User: An aspartate in a loop of my target, the cyclic nucleotide-binding domain protein of Tetrahymena thermophila, faces arginines on a nanobody. What does the site around it want from a binder?

The target sequence, possibly one domain of the protein: MCSGQIGDKGASGLGSGLAKCINLSNLTLSLGGNQIGDEGASGLGSALANCVILSNLTLELDGNQIGDEGASVLGFALAKCINLSNLTLNLGQNQIGAKGASDLGSGLAKCINLSNLTLHLKDNEIDAKGTSGLGSALAKCINLSNLTLNLRLNQFDAKGASGLGSALAKCINLSNLTLELEQKQFICFGL

The starting nanobody: QVQLVETGGGLVQPGGSLRLSCTASGFAVSLANLRWVRQAPGKGLEWLSGIRAQTGRKTYADSVKGRFTISRDNAKNTLYLQMNSLQPDDTAVYFCAANPGYVYGSRWYFYEPEYWGQGTQVTVSS

Co-folded model of the target and the binder:
Amino acid sequence: MCSGQIGDKGASGLGSGLAKCINLSNLTLSLGGNQIGDEGASGLGSALANCVILSNLTLELDGNQIGDEGASVLGFALAKCINLSNLTLNLGQNQIGAKGASDLGSGLAKCINLSNLTLHLKDNEIDAKGTSGLGSALAKCINLSNLTLNLRLNQFDAKGASGLGSALAKCINLSNLTLELEQKQFICFGL
Amino acid sequence: QVQLVETGGGLVQPGGSLRLSCTASGFAVSLANLRWVRQAPGKGLEWLSGIRAQTGRKTYADSVKGRFTISRDNAKNTLYLQMNSLQPDDTAVYFCAANPGYVYGSRWYFYEPEYWGQGTQVTVSS
């Protein structure tokens, strides 16, 4: 029996249902590898924008087909979640470029209560402009104390990595920082 | 066992063309996020081009857009880079790299490690 894939229509349908759950404070969605594109991400974002008392969110959207437009809509939707304090957002292995990364960061900067952020953007299309935009936006997250940021296997060079580090150095309340920026890694043989 | 082998490098005059090949074993190139990267003498790694596994979407760095073309041949399990209008500053070691994946139950899964070839030298000089 073939299991169905969620896709854009499934993600949008899930979003429509979630939009009615206005009292959610904790939400975990595991939607990795489901061929969700910008339309599906937009549907999920619209739902999240209605979850105004949300304080803890884990959203796994890795291995999908989300580009700049979907990432931007998710960022703008998360900006409405002003009570959000803990966020794990996995957008690894998508098609997000500089605009999407910058808009996502700008939306997160509006989450004034955000203190713990885990943001996975591994294996996307983020160049040096994107790392600069994301870094500048995250520097405005004034209450952020813990940041895990994975940008491995993107499209920036050492200058882009240095620019990101300089931007994040302005996060004066940051107690813990994990940056994963490596664009090449060696493989251990034999396990 | 996952392995990537680049071939097709060599010496070429300015304005010339070369086609690089990257033959994969241990995974299907049709199910992998694929990329080409180069390292010029004394320089860091520069990403050049990639193909997304799920969509086949191709992307290019500004420095090579219009001159380089990425493609794959799934039957030969091989990734290609066609390089036209080569100039001396294209001189570098060229690497292919992959994040292999698989599909189970209609969902896509990708292995965490990225695998790299050993590289092939391209030299552009008169």
């Amino acid at each position: 029996m073939c299991s169905g894939q969620i896709g854009d229509k499934g993600a949008s349908g899930l979003g429509s249902g979630l939009a009615k759950c206005i009292n959610l404070s904790n939400l975990t969605l595991s939607l990795g590898g489901n061929q969700i594109g910008d339309e599906g991400a937009s549907g999920l974002g619209s739902a999240l924008a209605n979850c105004v008392i949300l304080s803890n969110l884990t959203l796994e959207l890795d291995g999908n087909q989300i580009g700049d437009e979907g990432a931007s809509v998710l960022g703008f939707a998360l900006a409405k979640c002003i009570n959000l304090s803990n966020l794990t957002l996995n957008l690894g292995q998508n098609q997000i470029g500089a605009k999407g990364a910058s808009d996502l960061g700008s939306g997160l900067a509006k989450c004034i209560n955000l203190s713990n952020l885990t943001l996975h953007l591994k294996d996307n299309e983020i160049d040096a402009k994107g790392t600069s935009g994301l870094g500048s936006a995250l520097a405005k997250c004034i209450n952020l104390s813990n940041l895990t940021l994975n940008l491995r296997l993107n499209q920036f060079d050492a200058k882009g990595a240095s620019g990101l580090g300089s931007a994040l150095a302005k996060c004066i309340n940051l107690s813990n920082l994990t940056l994963e920026l490596e664009q090449k890694q060696f493989i251990c043989f034999g396990l | 066992q996952v392995q990537l082998v680049e071939t097709g490098g060599g010496l070429v005059q300015p304005g010339g063309s070369l086609r690089l090949s990257c033959t994969a074993s241990g995974f299907a190139v049709s199910l992998a996020n694929l990329r080409w990267v180069r390292q010029a003498p004394g320089k860091g790694l520069e990403w050049l081009s990639g193909i997304r596994a799920q969509t086949g979407r191709k992307t290019y760095a500004d420095s090579v857009k219009g001159r380089f073309t990425i493609s794959r041949d799934n039957a030969k399990n091989t990734l290609y880079l066609q390089m036209n209008s080569l100039q001396p500053d294209d001189t570098a070691v060229y690497f292919c790299a992959a994040n292999p994946g698989y599909v189970y139950g209609s969902r896509w899964y990708f292995y965490e490690p990225e695998y790299w070839g050993q590289g092939t030298q391209v030299t552009v000089s008169s």

Model: All structures and outcomes here are computed, with none measured by experiment. Numbering runs sequentially along each chain, without an antibody scheme.

That aspartate is the target's Asp123. In the starting model it forms salt bridges with the binder's Arg35 in CDR1 and Arg52 in CDR2. CDR2 also reaches the target's Gln65, Gln95 and Glu125, while CDR3 meets Gly32, Gly33, Gln93, Lys122 and Leu153. The framework rests against the target's Gln155 and Lys184. This nanobody is the first working design, and each mutant is compared with whichever design currently holds that place.

User: Determine whether binding rises after N33I+F110L+E112P.

Model: No, it is predicted to fall. In the working design, the binder's Asn33 in CDR1 hydrogen-bonds to the target's Asp123. In CDR3, Phe110 lies against the target's Gln93, and Glu112 holds the target's Lys122 through a salt bridge and a backbone hydrogen bond. The mutant cannot be placed reliably, so its contacts are unknown. Losing polar partners and an aromatic ring could each hurt, but the blame cannot be divided.

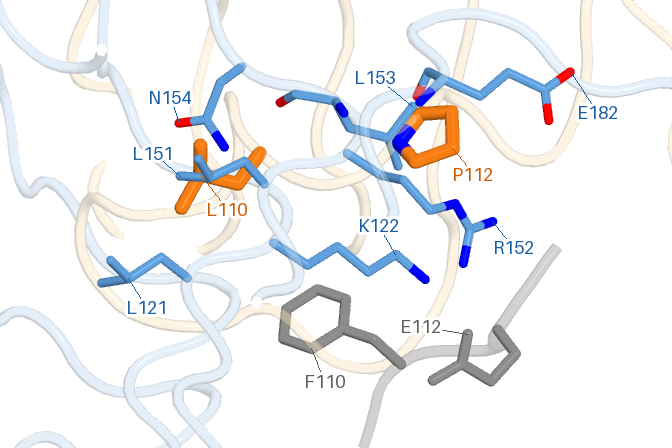
F110L and E112P are overlaid on the earlier pose near the target's Lys122, Arg152 and Leu153, with old side chains gray, new ones orange and target residues blue. Throughout, dashed lines are the polar contacts of just the one model drawn; the discussion ignores those that don't recur across predictions.

User: How would you describe the impact of N99H on binding?

Model: Negative, according to the prediction. The binder's Asn99, in CDR3, only grazes the target's Gln93, Asp123 and Leu153. A larger histidine could in principle reach them better, but this mutant has no dependable bound arrangement, so contacts do not explain the decline. The starting nanobody remains the working design.

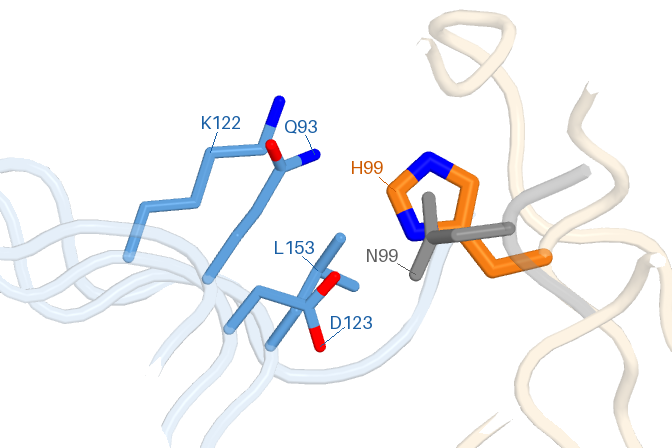
N99H is shown with the target's Gln93, Lys122, Asp123 and Leu153.

User: Does N99H+S106G+E114A improve binding to the target?

Model: Yes, predicted binding improves, and this becomes the working design. The binder's His99 now nestles among the target's Gln93, Lys122, Asp123 and Leu153, and hydrogen-bonds to Asp123. Further along CDR3, Gly106 gives up the serine's hydrogen bond to the backbone of the target's Ser3, while Ala114 touches the target's Leu153 as the glutamate does. The binder's Asn33 and Phe95 gain packing against the target's Asp123 and Lys184, respectively, and its Thr59 loses packing against the target's Glu125.

Since N99H alone fares worse, the gain appears to need S106G, E114A or both. Glycine's flexibility or the removal of a charge may let the loop seat the histidine.

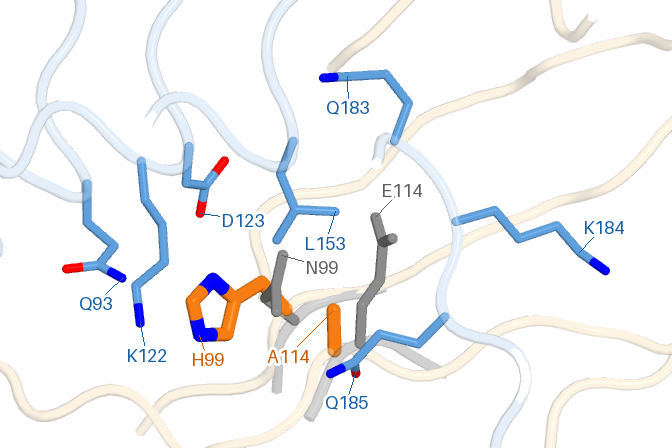
N99H and E114A are shown with the target's Gln93, Lys122, Asp123, Leu153 and Lys184.

User: Determine whether binding rises after H99E+F110N+A114Y.

Model: No, it is expected to fall sharply. The working design has His99 bonded to the target's Asp123, Phe110 against the target's Gly63 and Gln93, and Ala114 against the target's Leu153. No trustworthy complex emerges for the mutant. Plausibly glutamate repels Asp123, asparagine covers less surface than the ring, and tyrosine crowds Leu153, though these effects cannot be separated.

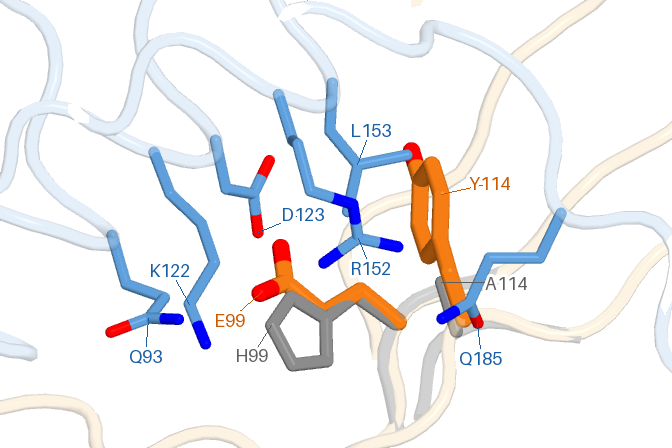
H99E and A114Y are overlaid on the earlier pose beside the target's Gln93, Asp123, Arg152 and Leu153.

User: How would you describe the impact of Y115E?

Model: Strongly positive in the prediction, so the substitution is carried forward. Neither tyrosine nor glutamate at this CDR3 position keeps a stable contact with the target. The gain in contact is over in CDR2, where the binder's Arg57 packs against the target's Glu125. An indirect effect on loop shape or overall charge is possible, but the contacts do not account for so large an improvement.

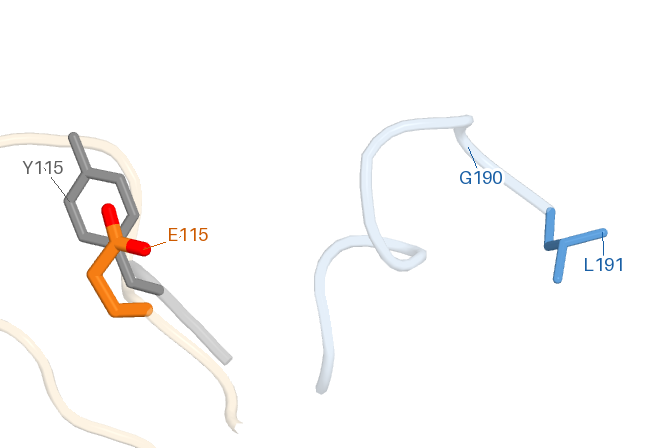
Y115E is shown with the target's Gly190 and Leu191.

User: Does T59N improve binding to the target?

Model: No, it makes computed binding worse. In the working design, Thr59 of CDR2 hydrogen-bonds to the target's Gln155. Asparagine bonds to the target's Glu125 instead, and the binder's Arg57 loses its packing against the target's Gln95 and Glu125. The new hydrogen bond seems to come at a neighbor's expense, and threonine stays.

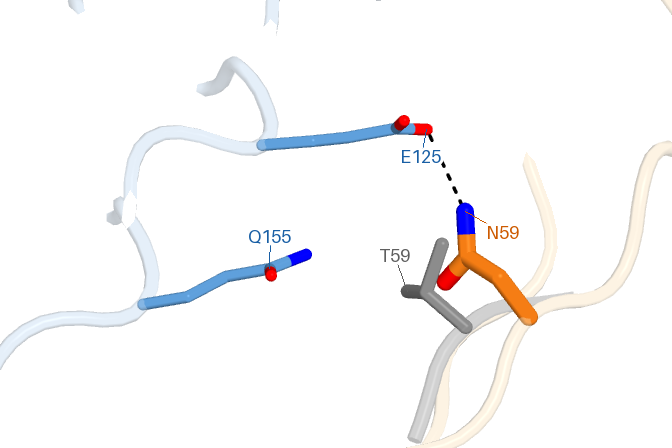
T59N is shown with the target's Glu125 and Gln155.

User: Determine whether binding rises after G101A.

Model: Yes, it rises in the model, and Ala101 joins the working design. This CDR3 position makes no lasting target contact with either residue. Elsewhere, the binder's Arg107 gains packing against the target's Asn34, while its Gln54 loses hydrogen bonds to the target's Gln65 and Asn64 backbone. That exchange does not clearly explain the result. Alanine allows fewer backbone shapes than glycine, so it may steady the loop.

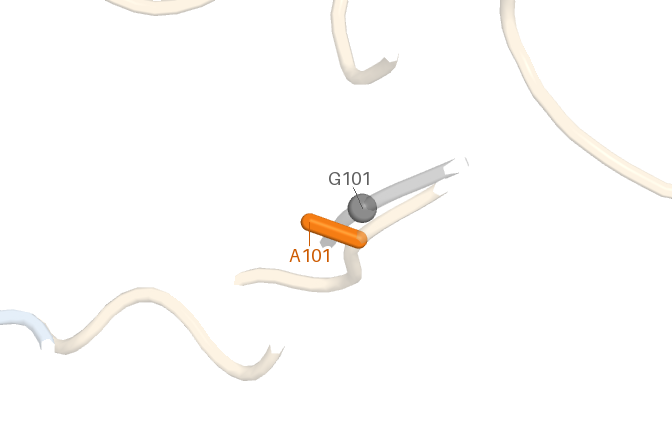
G101A is shown with no target residue near enough to be drawn.

User: How would you describe the impact of R52A on binding?

Model: Strongly negative, the model predicts. The binder's Arg52 forms a salt bridge with the target's Asp123, hydrogen-bonds to the backbone of Asn94 and Asp123, and lies against Asp123 and Glu125. Alanine has neither the reach nor the charge for this, and the mutant finds no reliable placement. A long, positive hydrogen-bond donor appears well matched to this acidic patch, so arginine is kept.

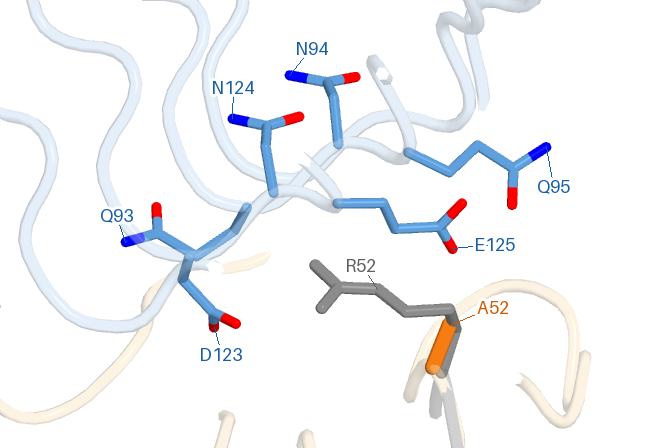
R52A is overlaid on the earlier pose near the target's Asn94, Asp123 and Glu125.

User: Does Q54Y+R107H+A114W improve binding?

Model: No, it makes predicted binding much worse. The binder's Gln54, in CDR2, hydrogen-bonds to the target's Gly63 backbone and rests on Gln65. In CDR3, Arg107 bonds to the target's Gly32 backbone and leans on Asn34, and Ala114 meets the target's Leu153. The mutant's position on the target is uncertain. Rigid rings may miss those backbone bonds or overfill the space, but no substitution is isolated here.

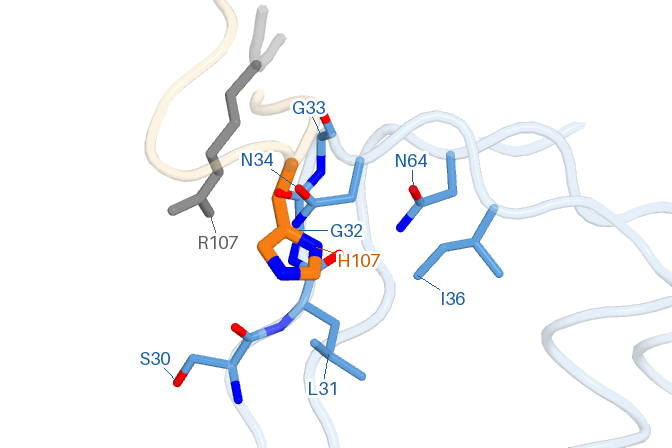
R107H is overlaid on the earlier pose near the target's Gly32, Gly33, Asn34 and Asn64.

User: Determine whether binding rises after R107G.

Model: No, computed binding falls steeply. Glycine removes the binder side chain that reaches the target's Gly32 backbone and Asn34, and no convincing complex results. Arginine is a good donor for exposed backbone carbonyls, so it probably anchors this part of CDR3, although glycine may also loosen the loop. Losing Arg107 could therefore contribute to the preceding mutant's decline too.

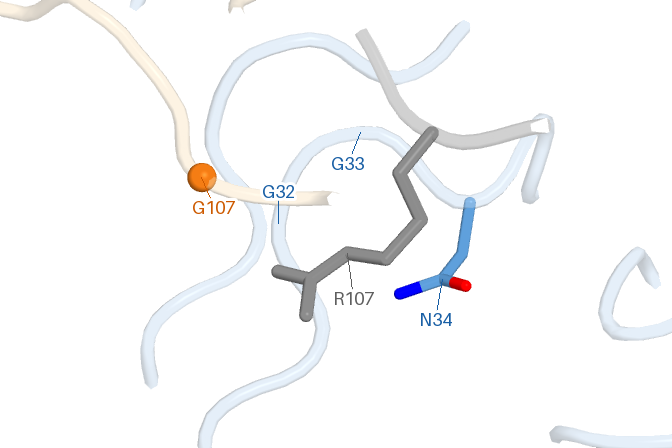
R107G is overlaid on the earlier pose with the target's Gly32, Gly33 and Asn34.

User: How would you describe the impact of E112D?

Model: Negligible, as far as the prediction shows. Both glutamate and the shorter aspartate form a salt bridge with the target's Lys122, whose flexible side chain can presumably absorb the difference in length. The working design keeps Glu112.

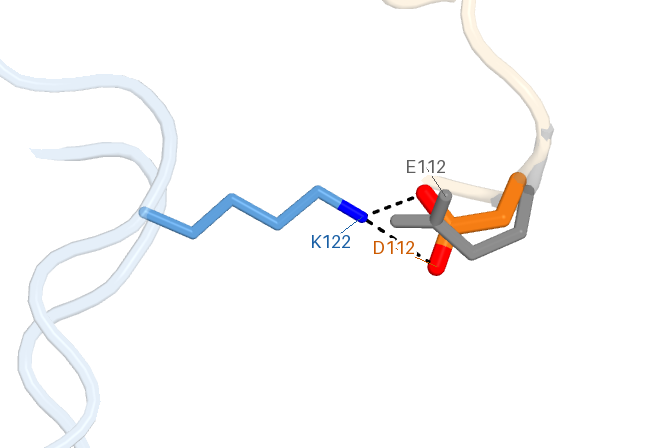
E112D is shown with the target's Lys122.

User: Does F110L improve binding to the target?

Model: No, modelled binding is far worse. The binder's Phe110 covers the target's Gly63 and Gln93, whereas leucine retains only Gln93. The binder's Arg57, Arg107 and Trp108 also lose their packing against the target's Glu125, Asn34 and Gly33, respectively. Hydrophobicity alone seems insufficient, and the flat ring may help seat the surrounding interface.

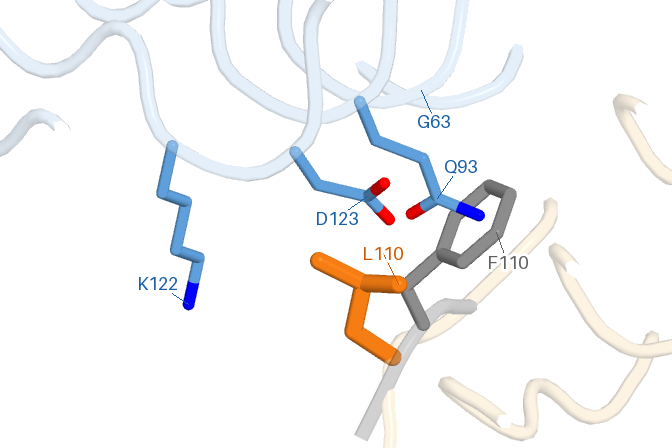
F110L is shown with the target's Gly63, Gln93, Lys122 and Asp123.

User: Determine whether binding rises after F110T.

Model: No, a large fall is predicted. The mutant has no well-defined bound position, but threonine, being small and polar, is unlikely to span the target's Gly63 and Gln93. Together with the leucine result, this suggests that the spot needs a broad side chain, and Phe110 stays.

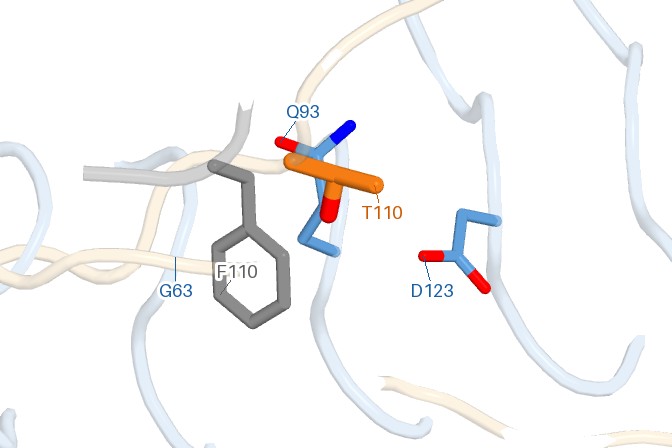
F110T is overlaid on the earlier pose with the target's Gly63, Gln93 and Asp123.

User: How would you describe the impact of H99L+E112D+A114E on binding?

Model: Negative, going by the model, so none of these is kept. The binder's Leu99 still touches the target's Gln93, Asp123 and Leu153, but lacks histidine's hydrogen bond to Asp123 and its contact with Lys122. The binder's Asp112 pairs with the target's Lys122 and Arg152, and its Glu114 touches the target's Leu153 but sits near the like charge of Glu182.

Although the binder's Arg107 gains contact with the target's Gly4, its Arg35 loses a hydrogen bond to the target's Leu153 backbone, and framework Leu45 and Phe95 lose their packing against the target's Lys184. Since E112D alone is about neutral, H99L, A114E or both are the likelier cause.

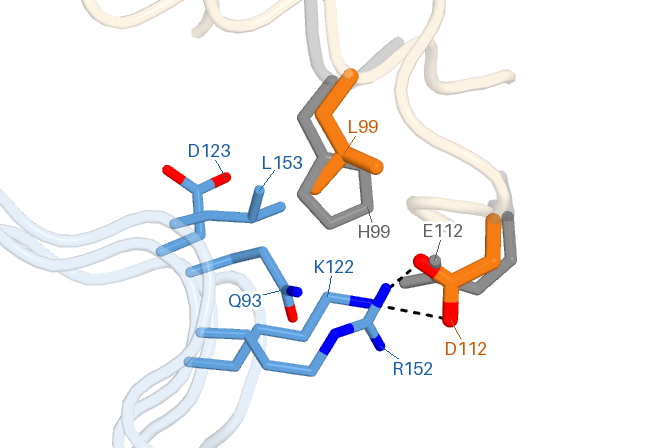
H99L and E112D are shown with the target's Gln93, Lys122, Asp123, Arg152 and Leu153.

User: Does R52Y+R57Y+W108Y improve binding?

Model: No, it is expected to make binding much worse. The binder's Arg52 and Arg57 form salt bridges with the target's Asp123 and Glu125, respectively. Trp108 in CDR3 lies on the target's Gly33, with a hydrogen bond between their backbones. The mutant yields no credible arrangement. Tyrosines cannot replace those salt bridges, which fits the R52A result, but each substitution's share is unknown.

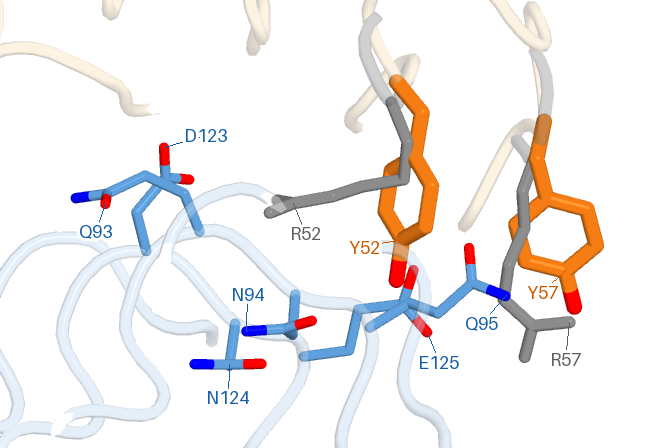
R52Y and R57Y are overlaid on the earlier pose near the target's Asn94, Gln95, Asp123 and Glu125.

User: Which design ranks highest overall?

Model: The working design, carrying N99H+G101A+S106G+E114A+Y115E. It is predicted to bind far better than the start, and its interface is modelled with confidence.

Its sequence: QVQLVETGGGLVQPGGSLRLSCTASGFAVSLANLRWVRQAPGKGLEWLSGIRAQTGRKTYADSVKGRFTISRDNAKNTLYLQMNSLQPDDTAVYFCAAHPAYVYGGRWYFYEPAEWGQGTQVTVSS

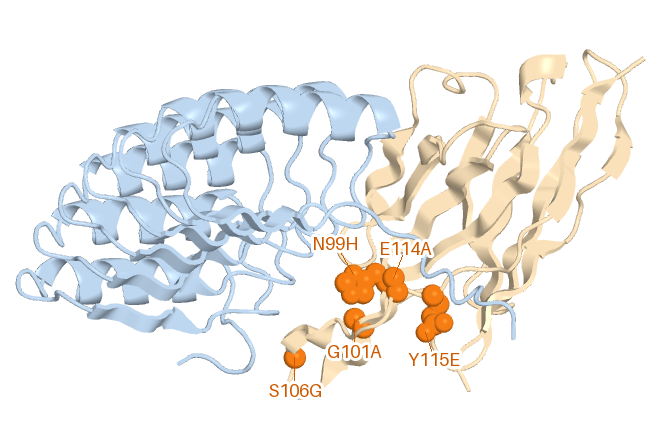
The whole complex shows the target in pale blue and the binder in pale orange, with side chains that differ from the start as orange spheres.

User: So what does this target want from a binder?

Model: The predictions favor positive charge and hydrogen bonding around the target's Asp123 and Glu125, supplied by the binder's Arg52 and Arg57 with support from Asn33. His99 fits there too, though its benefit is seen only alongside Gly106 and Ala114. In CDR3, they favor Arg107 reaching the target's Gly32 backbone, the broad ring of Phe110 over the target's Gly63 and Gln93, and an acid of either length at position 112 facing the target's Lys122. Arg52, Arg107 and Phe110 have the clearest support, since replacing any one alone sharply lowers predicted binding. The binder's Ala101 and Glu115 are also favored, despite lacking stable target contacts.

The predictions argue against stripping those arginine side chains, shrinking Phe110 or exchanging Thr59 for asparagine. More tentatively, because the evidence comes from combined substitutions, they disfavor an acid at binder position 99, next to the target's Asp123, and a bulky or acidic side chain at binder position 114, beside the target's Leu153.